# Reading an antibody interface with a DUF4258 protein, change by change

The starting design was an antibody Fv that sat on a DUF4258 domain-containing protein from Propionibacteriaceae, with both variable domains making contact.

Target: MKLKLTQAARKHRIGAARIAHVVSTSQPTVGVRPSGEPEYYWIGGDDRGLELEIVGVLVQTDGEPTMLIIHAMPTALRRK

Starting design: VH: QVQLQESGPGLVAPSQSLSITCTVSGFLLAKSVINWVRQPPGKGLEWLGMITINGIAYYNSALKSRLSISKDNSKSQVFLKMNSLHTDDTARYYCARSIDEILQYWGQGTTLTVSS VL: DIVLTQSPASLSASVGETVTITCRASGNIKEGLAWYQQKQGKSPQLLVYYVDLLEDGVPSRFSGSGSGTQYSLKINSLQPEDFGSYYCQHGYNLPLTFGGGTKLEIK

A model of the two together, with the target as the first chain:
């Protein structure tokens, strides 16, 4: 499965390898968008033990599936 | 292998109703969002509406009173109906599959002419 | 509804030139912007989504940029197959809307 990062997901400069580690090692919570399409939500540790919050949508189901990461942030940066 | 194909009446008189069918293959309609887009001759693209995975339809606000979108998952078909046709409704009508509001796959389109 | 204003409405350019097409949104679309190419007599085809992500198979001479209300599509080193019409589209909220289009002509 390929990962692609939007501009919003790159905002906090978290590298794709750190994101891929969380996605491959954590189970997502699956939400439902208004269209009925699934939205994937991870909270988990990266390869350095830093906790990340990640949101993705699955695109291009006909060829190699791609997880489009639309948000990625260290959970320590969340506001109360 | 993903395909969408529109079929419709071609020519319709003003004040009549339009029915266009989008037949899809290579993916499950029941897990997909389908959009309708039209293009008058020599002009730009206009989004008409979409039908969600759960069968809820949303419409272009300017046309909402005349439009109806429905689907039959078992036949892999999506239906566009438009009432009270005007000559201004003359256009090529497309169906397109979207993922996250991105229109990734388009049909060939079918031409509707509204003329006396 | 969000209105997308494309400019220019048409332009002429030669093979090998670089062109830029702009798309201005009437409100913040949170980078939910896509670009489509439509060759004469054909269906639109997705080029770019989420501002700067290229659809698979799209040449790297295409690039997108922008944020907020201002977005651009750049085509470096135009090729004969690049002539046609280009549309921006937002997917931030419903209804989805397209820009008015830009017709790119040879010469």
């Amino acid at each position: 499965m390929k990962l692609k990062l939007t501009q919003a997901a790159r905002k906090h400069r978290i590298g794709a390898a750190r994101i891929a580690h969380v996605v491959s090692t954590s189970q997502p919570t699956v939400g439902v968008r208004p269209s009925g399409e699934p939205e994937y939500y991870w909270i988990g540790g990266d390869d350095r033990g830093l906790e990340l919050e990640i949101v993705g949508v699955l695109v291009q189901t006909d060829g190699e599936p791609t997880m489009l990461i639309i948000h990625a942030m260290p959970t320590a940066l969340r506001r109360k | 292998q993903v395909q969408l194909q529109e079929s419709g009446p071609g020519l319709v008189a003003p004040s009549q109703s339009l029915s266009i069918t989008c037949t899809v293959s290579g993916f499950l309609l029941a897990k997909s969002v389908i959009n309708w887009v039209r293009q008058p001759p020599g002009k730009g693209l206009e989004w008409l509406g979409m039908i969600t995975i759960n069968g809820i339809a949303y419409y272009n606000s300017a046309l909402k009173s005349r439009l109806s979108i429905s689907k039959d998952n078992s036949k892999s078909q999506v239906f566009l109906k438009m009432n009270s046709l005007h000559t201004d409704d003359t256009a090529r009508y497309y169906c397109a599959r979207s993922i996250d509001e991105i229109l990734q796959y388009w049909g060939q389109g079918t031409t509707l002419t509204v003329s006396s | 509804d969000i209105v997308l204003t494309q400019s220019p409405a048409s332009l002429s350019a030669s093979v090998g030139e670089t062109v830029t097409i702009t798309c201005r949104a009437s409100g913040n679309i949170k980078e939910g912007l896509a670009w489509y190419q439509q060759k004469q007599g054909k269906s639109p085809q997705l080029l770019v989504y989420y501002v700067d992500l290229l659809e698979d198979g799209v040449p790297s001479r295409f690039s997108g940029s922008g944020s907020g209300t201002q977005y651009s599509l750049k085509i470096n080193s135009l090729q004969p197959e690049d002539f046609g019409s280009y549309y921006c589209q937002h997917g931030y909220n419903l209804p989805l809307t397209f820009g008015g289009g830009t017709k790119l002509e040879i010469k």

All structures and binding outcomes here came from computational prediction, and none was measured in the lab. Numbering is sequential along each chain. Binder residues carry VH or VL, and unprefixed residues belong to the target.

VH covered the stretch from R33 to E37 and the strand bearing V57 and V59, with VH D100 salt-bridged to R33. VL laid CDR-L2 along the target's N-terminal segment, from K2 to the helix carrying Q7 and R10. This design was the first reference, meaning the best so far, on which each trial was built and against which it was judged.

## Trial 1: VH V33->Y and VL L53->S

In this model, VH V33->Y with VL L53->S appeared to leave the binder far worse at binding the target. The valine had packed against E37, and the leucine against L5 and T6. The variant could not be placed reliably, so crowding by tyrosine and lost packing with serine were both only possible causes.

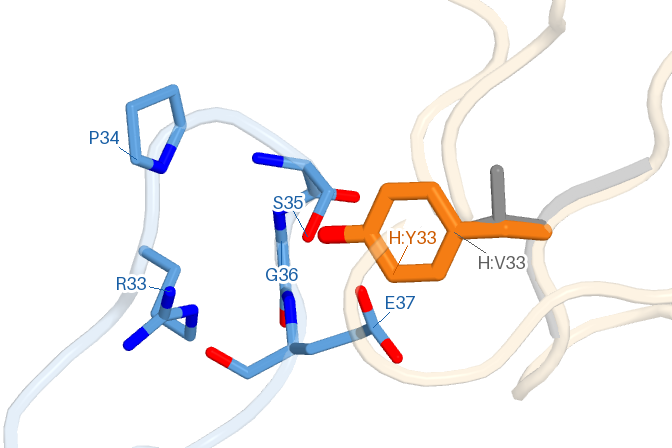
VH V33->Y is overlaid on the earlier pose near target R33 to E37, with the old side chain gray, the new one orange and the target blue. Here and below, any dashes link polar atoms that lie close in one sampled model; the text follows the consensus of the predictions, so the two can differ.

## Trial 2: VH V33->R and VH I53->Q

The affinity of the VH V33->R, VH I53->Q variant was estimated to be lower than the reference's. Arginine kept contact with E37 and hydrogen-bonded to the S35 backbone. However, isoleucine had packed on G36 and E37 and made a main-chain hydrogen bond with S35, whereas glutamine only grazed them. VH T52 also left S35. A close fit here may have mattered more than added polarity.

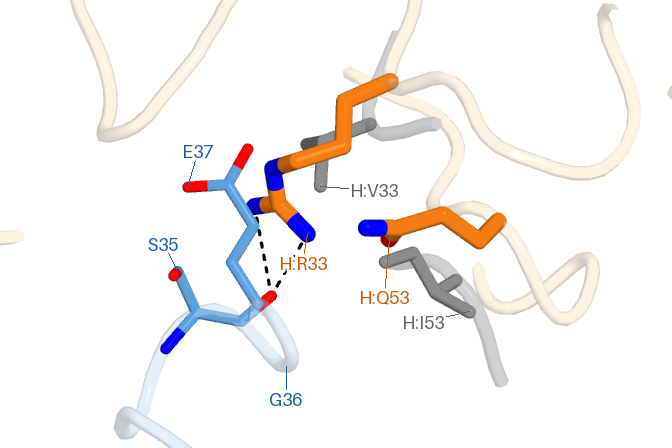
VH V33->R and VH I53->Q are shown with target S35, G36 and E37.

## Trial 3: VL E31->Y and VL D52->W

It seemed that VL E31->Y and VL D52->W together were strongly unfavorable to predicted binding. The glutamate had hydrogen-bonded to Q7, and the aspartate had paired with R10. No dependable pose emerged, but two bulky aromatics plausibly suited this polar helix poorly.

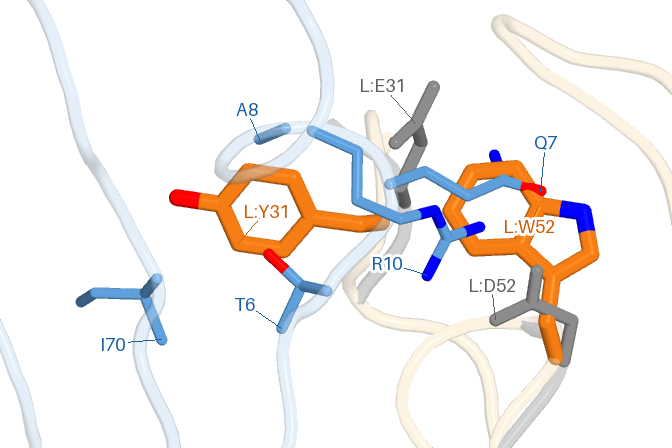
VL E31->Y and VL D52->W are overlaid on the earlier pose near target Q7 and R10.

## Trial 4: VL Y50->T

The computed verdict on VL Y50->T was reduced binding. Tyrosine had reached both T6 and L68, while the shorter threonine reached only T6. As this change came alone, it pointed to the value of covering hydrophobic L68.

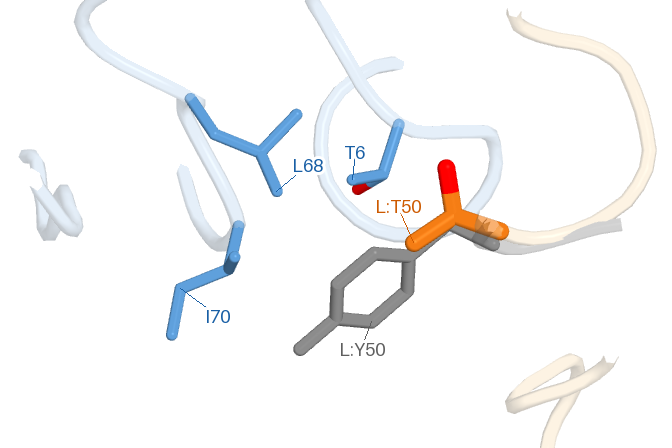
VL Y50->T is shown with target T6, L68 and I70.

## Trial 5: VH I99->N

In predicted binding, the VH I99->N variant was improved, and it became the reference. Isoleucine had simply packed on V59. Asparagine kept that contact and added hydrogen bonds to E37 and the Q60 backbone, which VH R97 now bonded to as well. The amide probably suited a spot where polar groups flank a hydrophobic side chain.

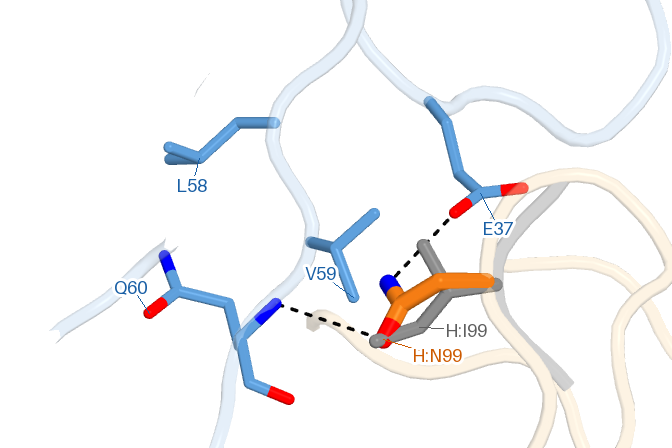
VH I99->N is shown with target E37, V59 and Q60.

## Trial 6: VH S98->T and VL L54->S

In this model, VH S98->T with VL L54->S appeared to weaken binding. VH residue 98 only brushed E37 before and after, and VL residue 54 kept its backbone hydrogen bond to K4. The contacts did not explain the decline.

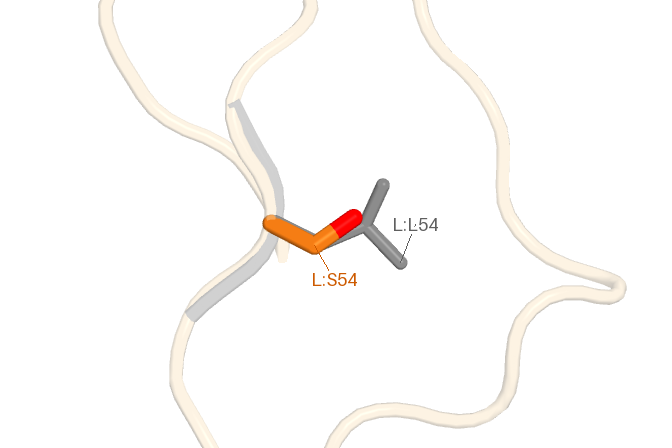
VL L54->S is shown with no target residue near enough to be drawn.

## Trial 7: VH N99->I and VL E31->G

The VH N99->I, VL E31->G variant's affinity was estimated to be far below the reference's. Restoring isoleucine kept the V59 packing but removed the bonds to E37 and Q60, while glycine gave up the bond to Q7. The bonds from VH R97 to Q60 and VH V2 to D62 also disappeared. Reversing trial 5 presumably explained part of the drop, and losing hold of Q7 may have deepened it.

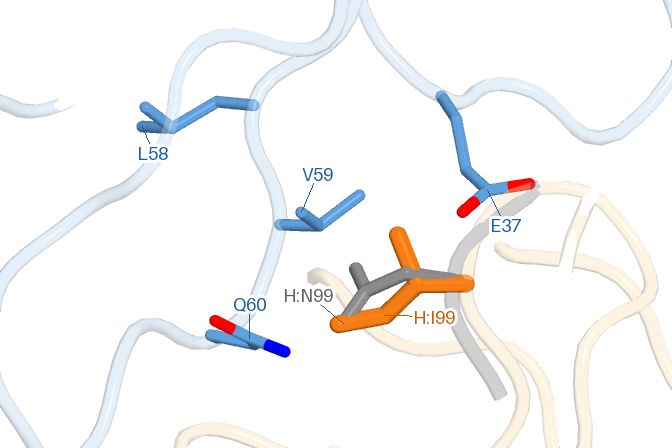
VH N99->I is shown with target E37, V59 and Q60.

## Trial 8: VH Y58->A and VL G32->R

It seemed that VH Y58->A and VL G32->R together were favorable to predicted binding, and both were carried forward. Neither original residue had touched the target consistently, nor did the alanine. The arginine landed near R33, a pairing that should repel. VH Q104 gained a bond to the Q60 backbone, but bonds from VH V2, VH R97 and VH N99 were lost. The contacts offered no clear reason for the gain.

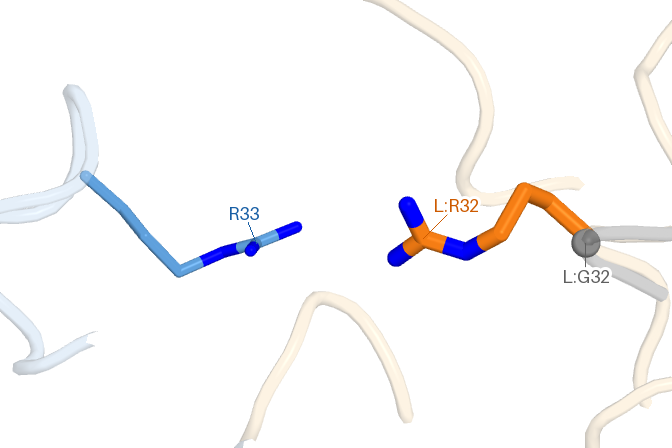
VL G32->R is shown with target R33.

## Trial 9: VH Y105->F and VL R32->H

The computed verdict on VH Y105->F with VL R32->H was reduced binding. Tyrosine had skimmed Q60 and D62, and phenylalanine packed on T61 instead. Histidine made no lasting contact, removing the like-charge pairing with R33. Both shifts looked helpful on paper, leaving the result unexplained.

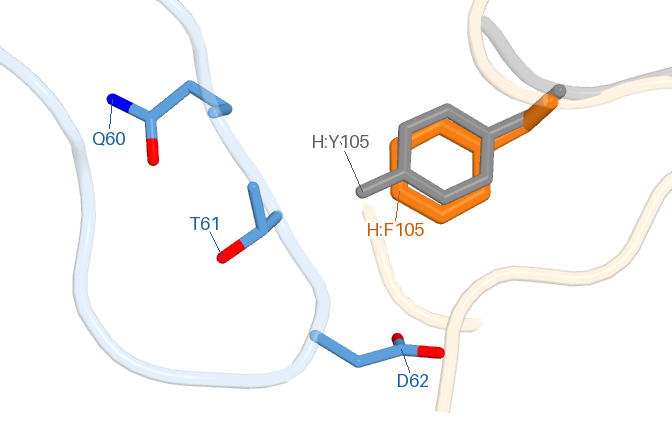
VH Y105->F is shown with target Q60, T61 and D62.

## Trial 10: VL Y49->L and VL L53->I

In predicted binding, the VL Y49->L, VL L53->I variant was impaired. The framework tyrosine had hydrogen-bonded to K4 and packed on L68, whereas leucine scarcely reached V59 and L68. Isoleucine kept T6 but traded L5 for L68. The bonds from VL E31 to Q7 and VL L54 to K4 went too, suggesting a looser hold on the N-terminal segment.

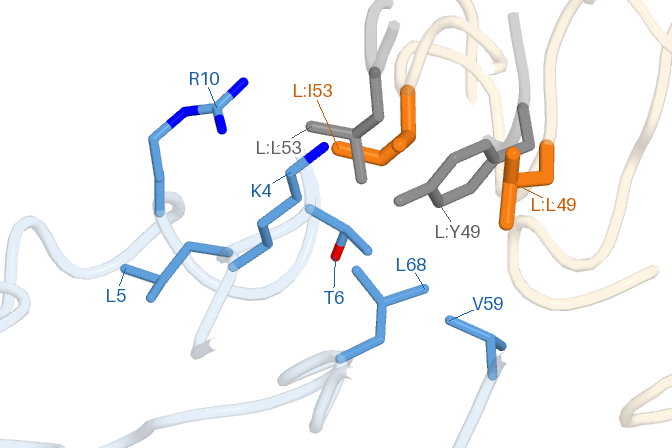
VL Y49->L and VL L53->I are shown with target K4, L5, T6 and L68.

## Trial 11: VH N99->Y and VH Y105->Q

In this model, VH N99->Y with VH Y105->Q appeared to leave binding about the same, so the reference stayed. Asparagine had by now only packed on V59. Tyrosine retained that, extended to Q60 and hydrogen-bonded to T61. Glutamine lost the faint contacts with Q60 and D62, while VH R97 gained a salt bridge to D62. The changes may have offset each other, or each may have mattered little.

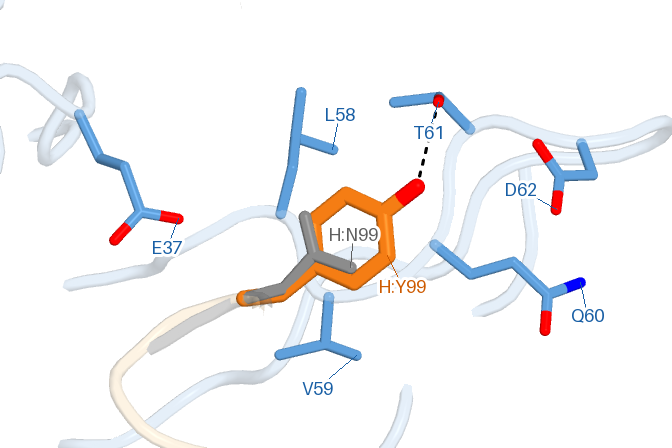
VH N99->Y is shown with target V59, Q60 and T61.

## Trial 12: VL E31->K and VL Y50->N

The affinity of the VL E31->K, VL Y50->N variant was estimated to be much lower than the reference's. Glutamate had bonded to Q7, and tyrosine had covered T6, L68 and I70. The new pose was too uncertain to read. Losing the ring probably hurt, as in trial 4, and the charge reversal may have added to it.

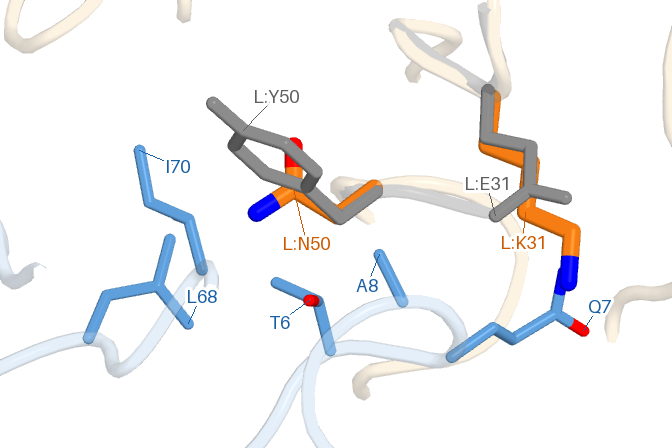
VL E31->K and VL Y50->N are overlaid on the earlier pose near target T6, Q7, L68 and I70.

## Trial 13: VL Y49->M

It seemed that VL Y49->M was highly unfavorable to predicted binding. Methionine made no stable contact where tyrosine had engaged K4 and L68. VL L53 also lost L5, and VL L54 lost K4, although VH E101 gained interactions with R33 and S35. A flexible hydrophobic chain apparently could not replace a rigid ring with a hydroxyl.

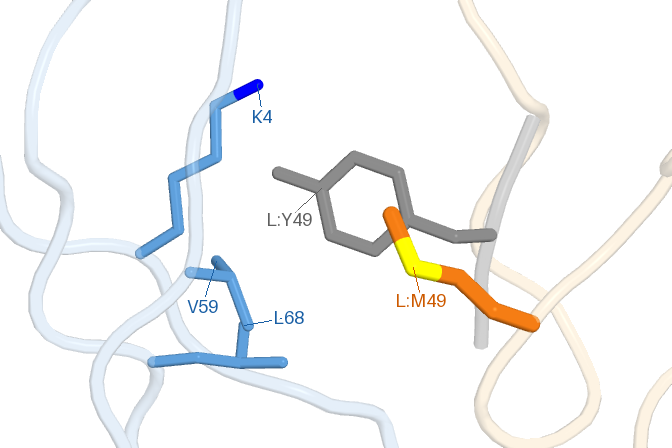
VL Y49->M is shown with target K4, V59 and L68.

## Trial 14: VL L54->S and VL E55->P

The computed verdict on VL L54->S with VL E55->P was improved binding, and this variant became the reference. Serine preserved the backbone bond to K4. Proline packed on T61, where glutamate had made no regular contact. VL L46 and VL Y49 also engaged T61, and VH N99 regained E37, though VL D56 lost its K4 salt bridge and VH Q104 its Q60 bond. The serine had also featured in the predicted decline of trial 6, making proline the likelier contributor, but it was never tested alone.

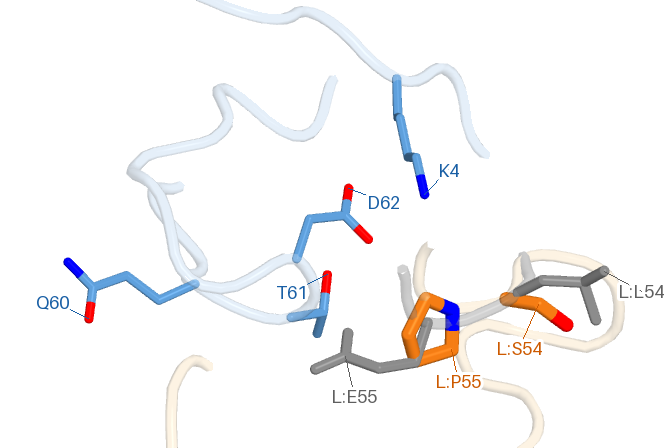
VL L54->S and VL E55->P are shown with target K4, Q60, T61 and D62.

## Trial 15: VL Y49->D

In predicted binding, the VL Y49->D variant was severely impaired. Tyrosine had hydrogen-bonded to K4 and T61 and packed on T61 and L68. Aspartate held none of these and was probably too short to exploit the charge of K4. VH R97 and VH Q104 also lost their hold on Q60 and T61, respectively.

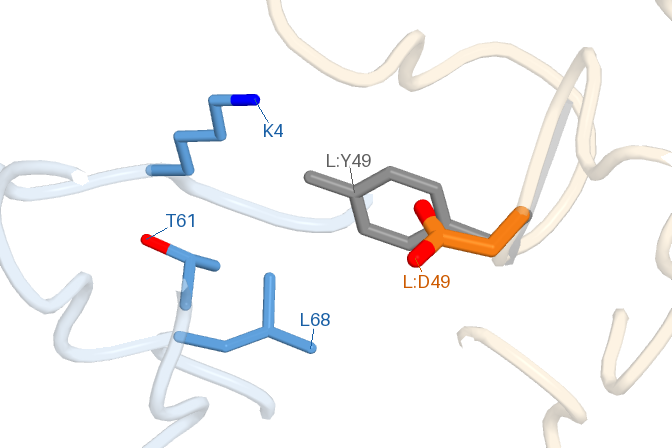
VL Y49->D is shown with target K4, T61 and L68.

## The resulting design

The best design was that of trial 14, carrying VH Y58->A, VH I99->N, VL G32->R, VL L54->S and VL E55->P. It was predicted to bind far better than the start, with a confidently modelled interface.

Final design: VH: QVQLQESGPGLVAPSQSLSITCTVSGFLLAKSVINWVRQPPGKGLEWLGMITINGIAAYNSALKSRLSISKDNSKSQVFLKMNSLHTDDTARYYCARSNDEILQYWGQGTTLTVSS VL: DIVLTQSPASLSASVGETVTITCRASGNIKERLAWYQQKQGKSPQLLVYYVDLSPDGVPSRFSGSGSGTQYSLKINSLQPEDFGSYYCQHGYNLPLTFGGGTKLEIK

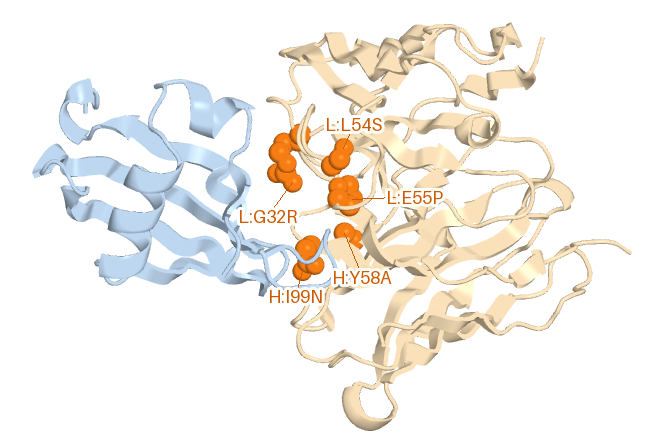
The whole final complex is shown with the target pale blue, the binder pale orange and the changed side chains as orange spheres.

## What this target wants from a binder

The predictions most clearly favored tyrosines at VL 49 and VL 50, covering L68 and I70 while the first bonded to K4 and T61. Non-aromatic replacements at either position are best avoided.

On paired evidence only, they favored acidic VL E31 and VL D52 facing Q7 and R10, and aliphatic VL L53, VH V33 and VH I53 against L5, T6 and the stretch from S35 to E37. Variants with added bulk at VL 31, VL 52 or VH 33 all fared worse. The salt bridges from VH D100 to R33 and VL D56 to K2 persisted in the final design but were never probed.

At VH 99, the predictions favored a side chain able both to pack on V59 and to hydrogen-bond nearby, such as asparagine or perhaps tyrosine. They also favored closer packing around T61, as seen with VL P55 alongside VL S54. VH A58 and VL R32 were favored as a pair, for reasons the contacts did not reveal.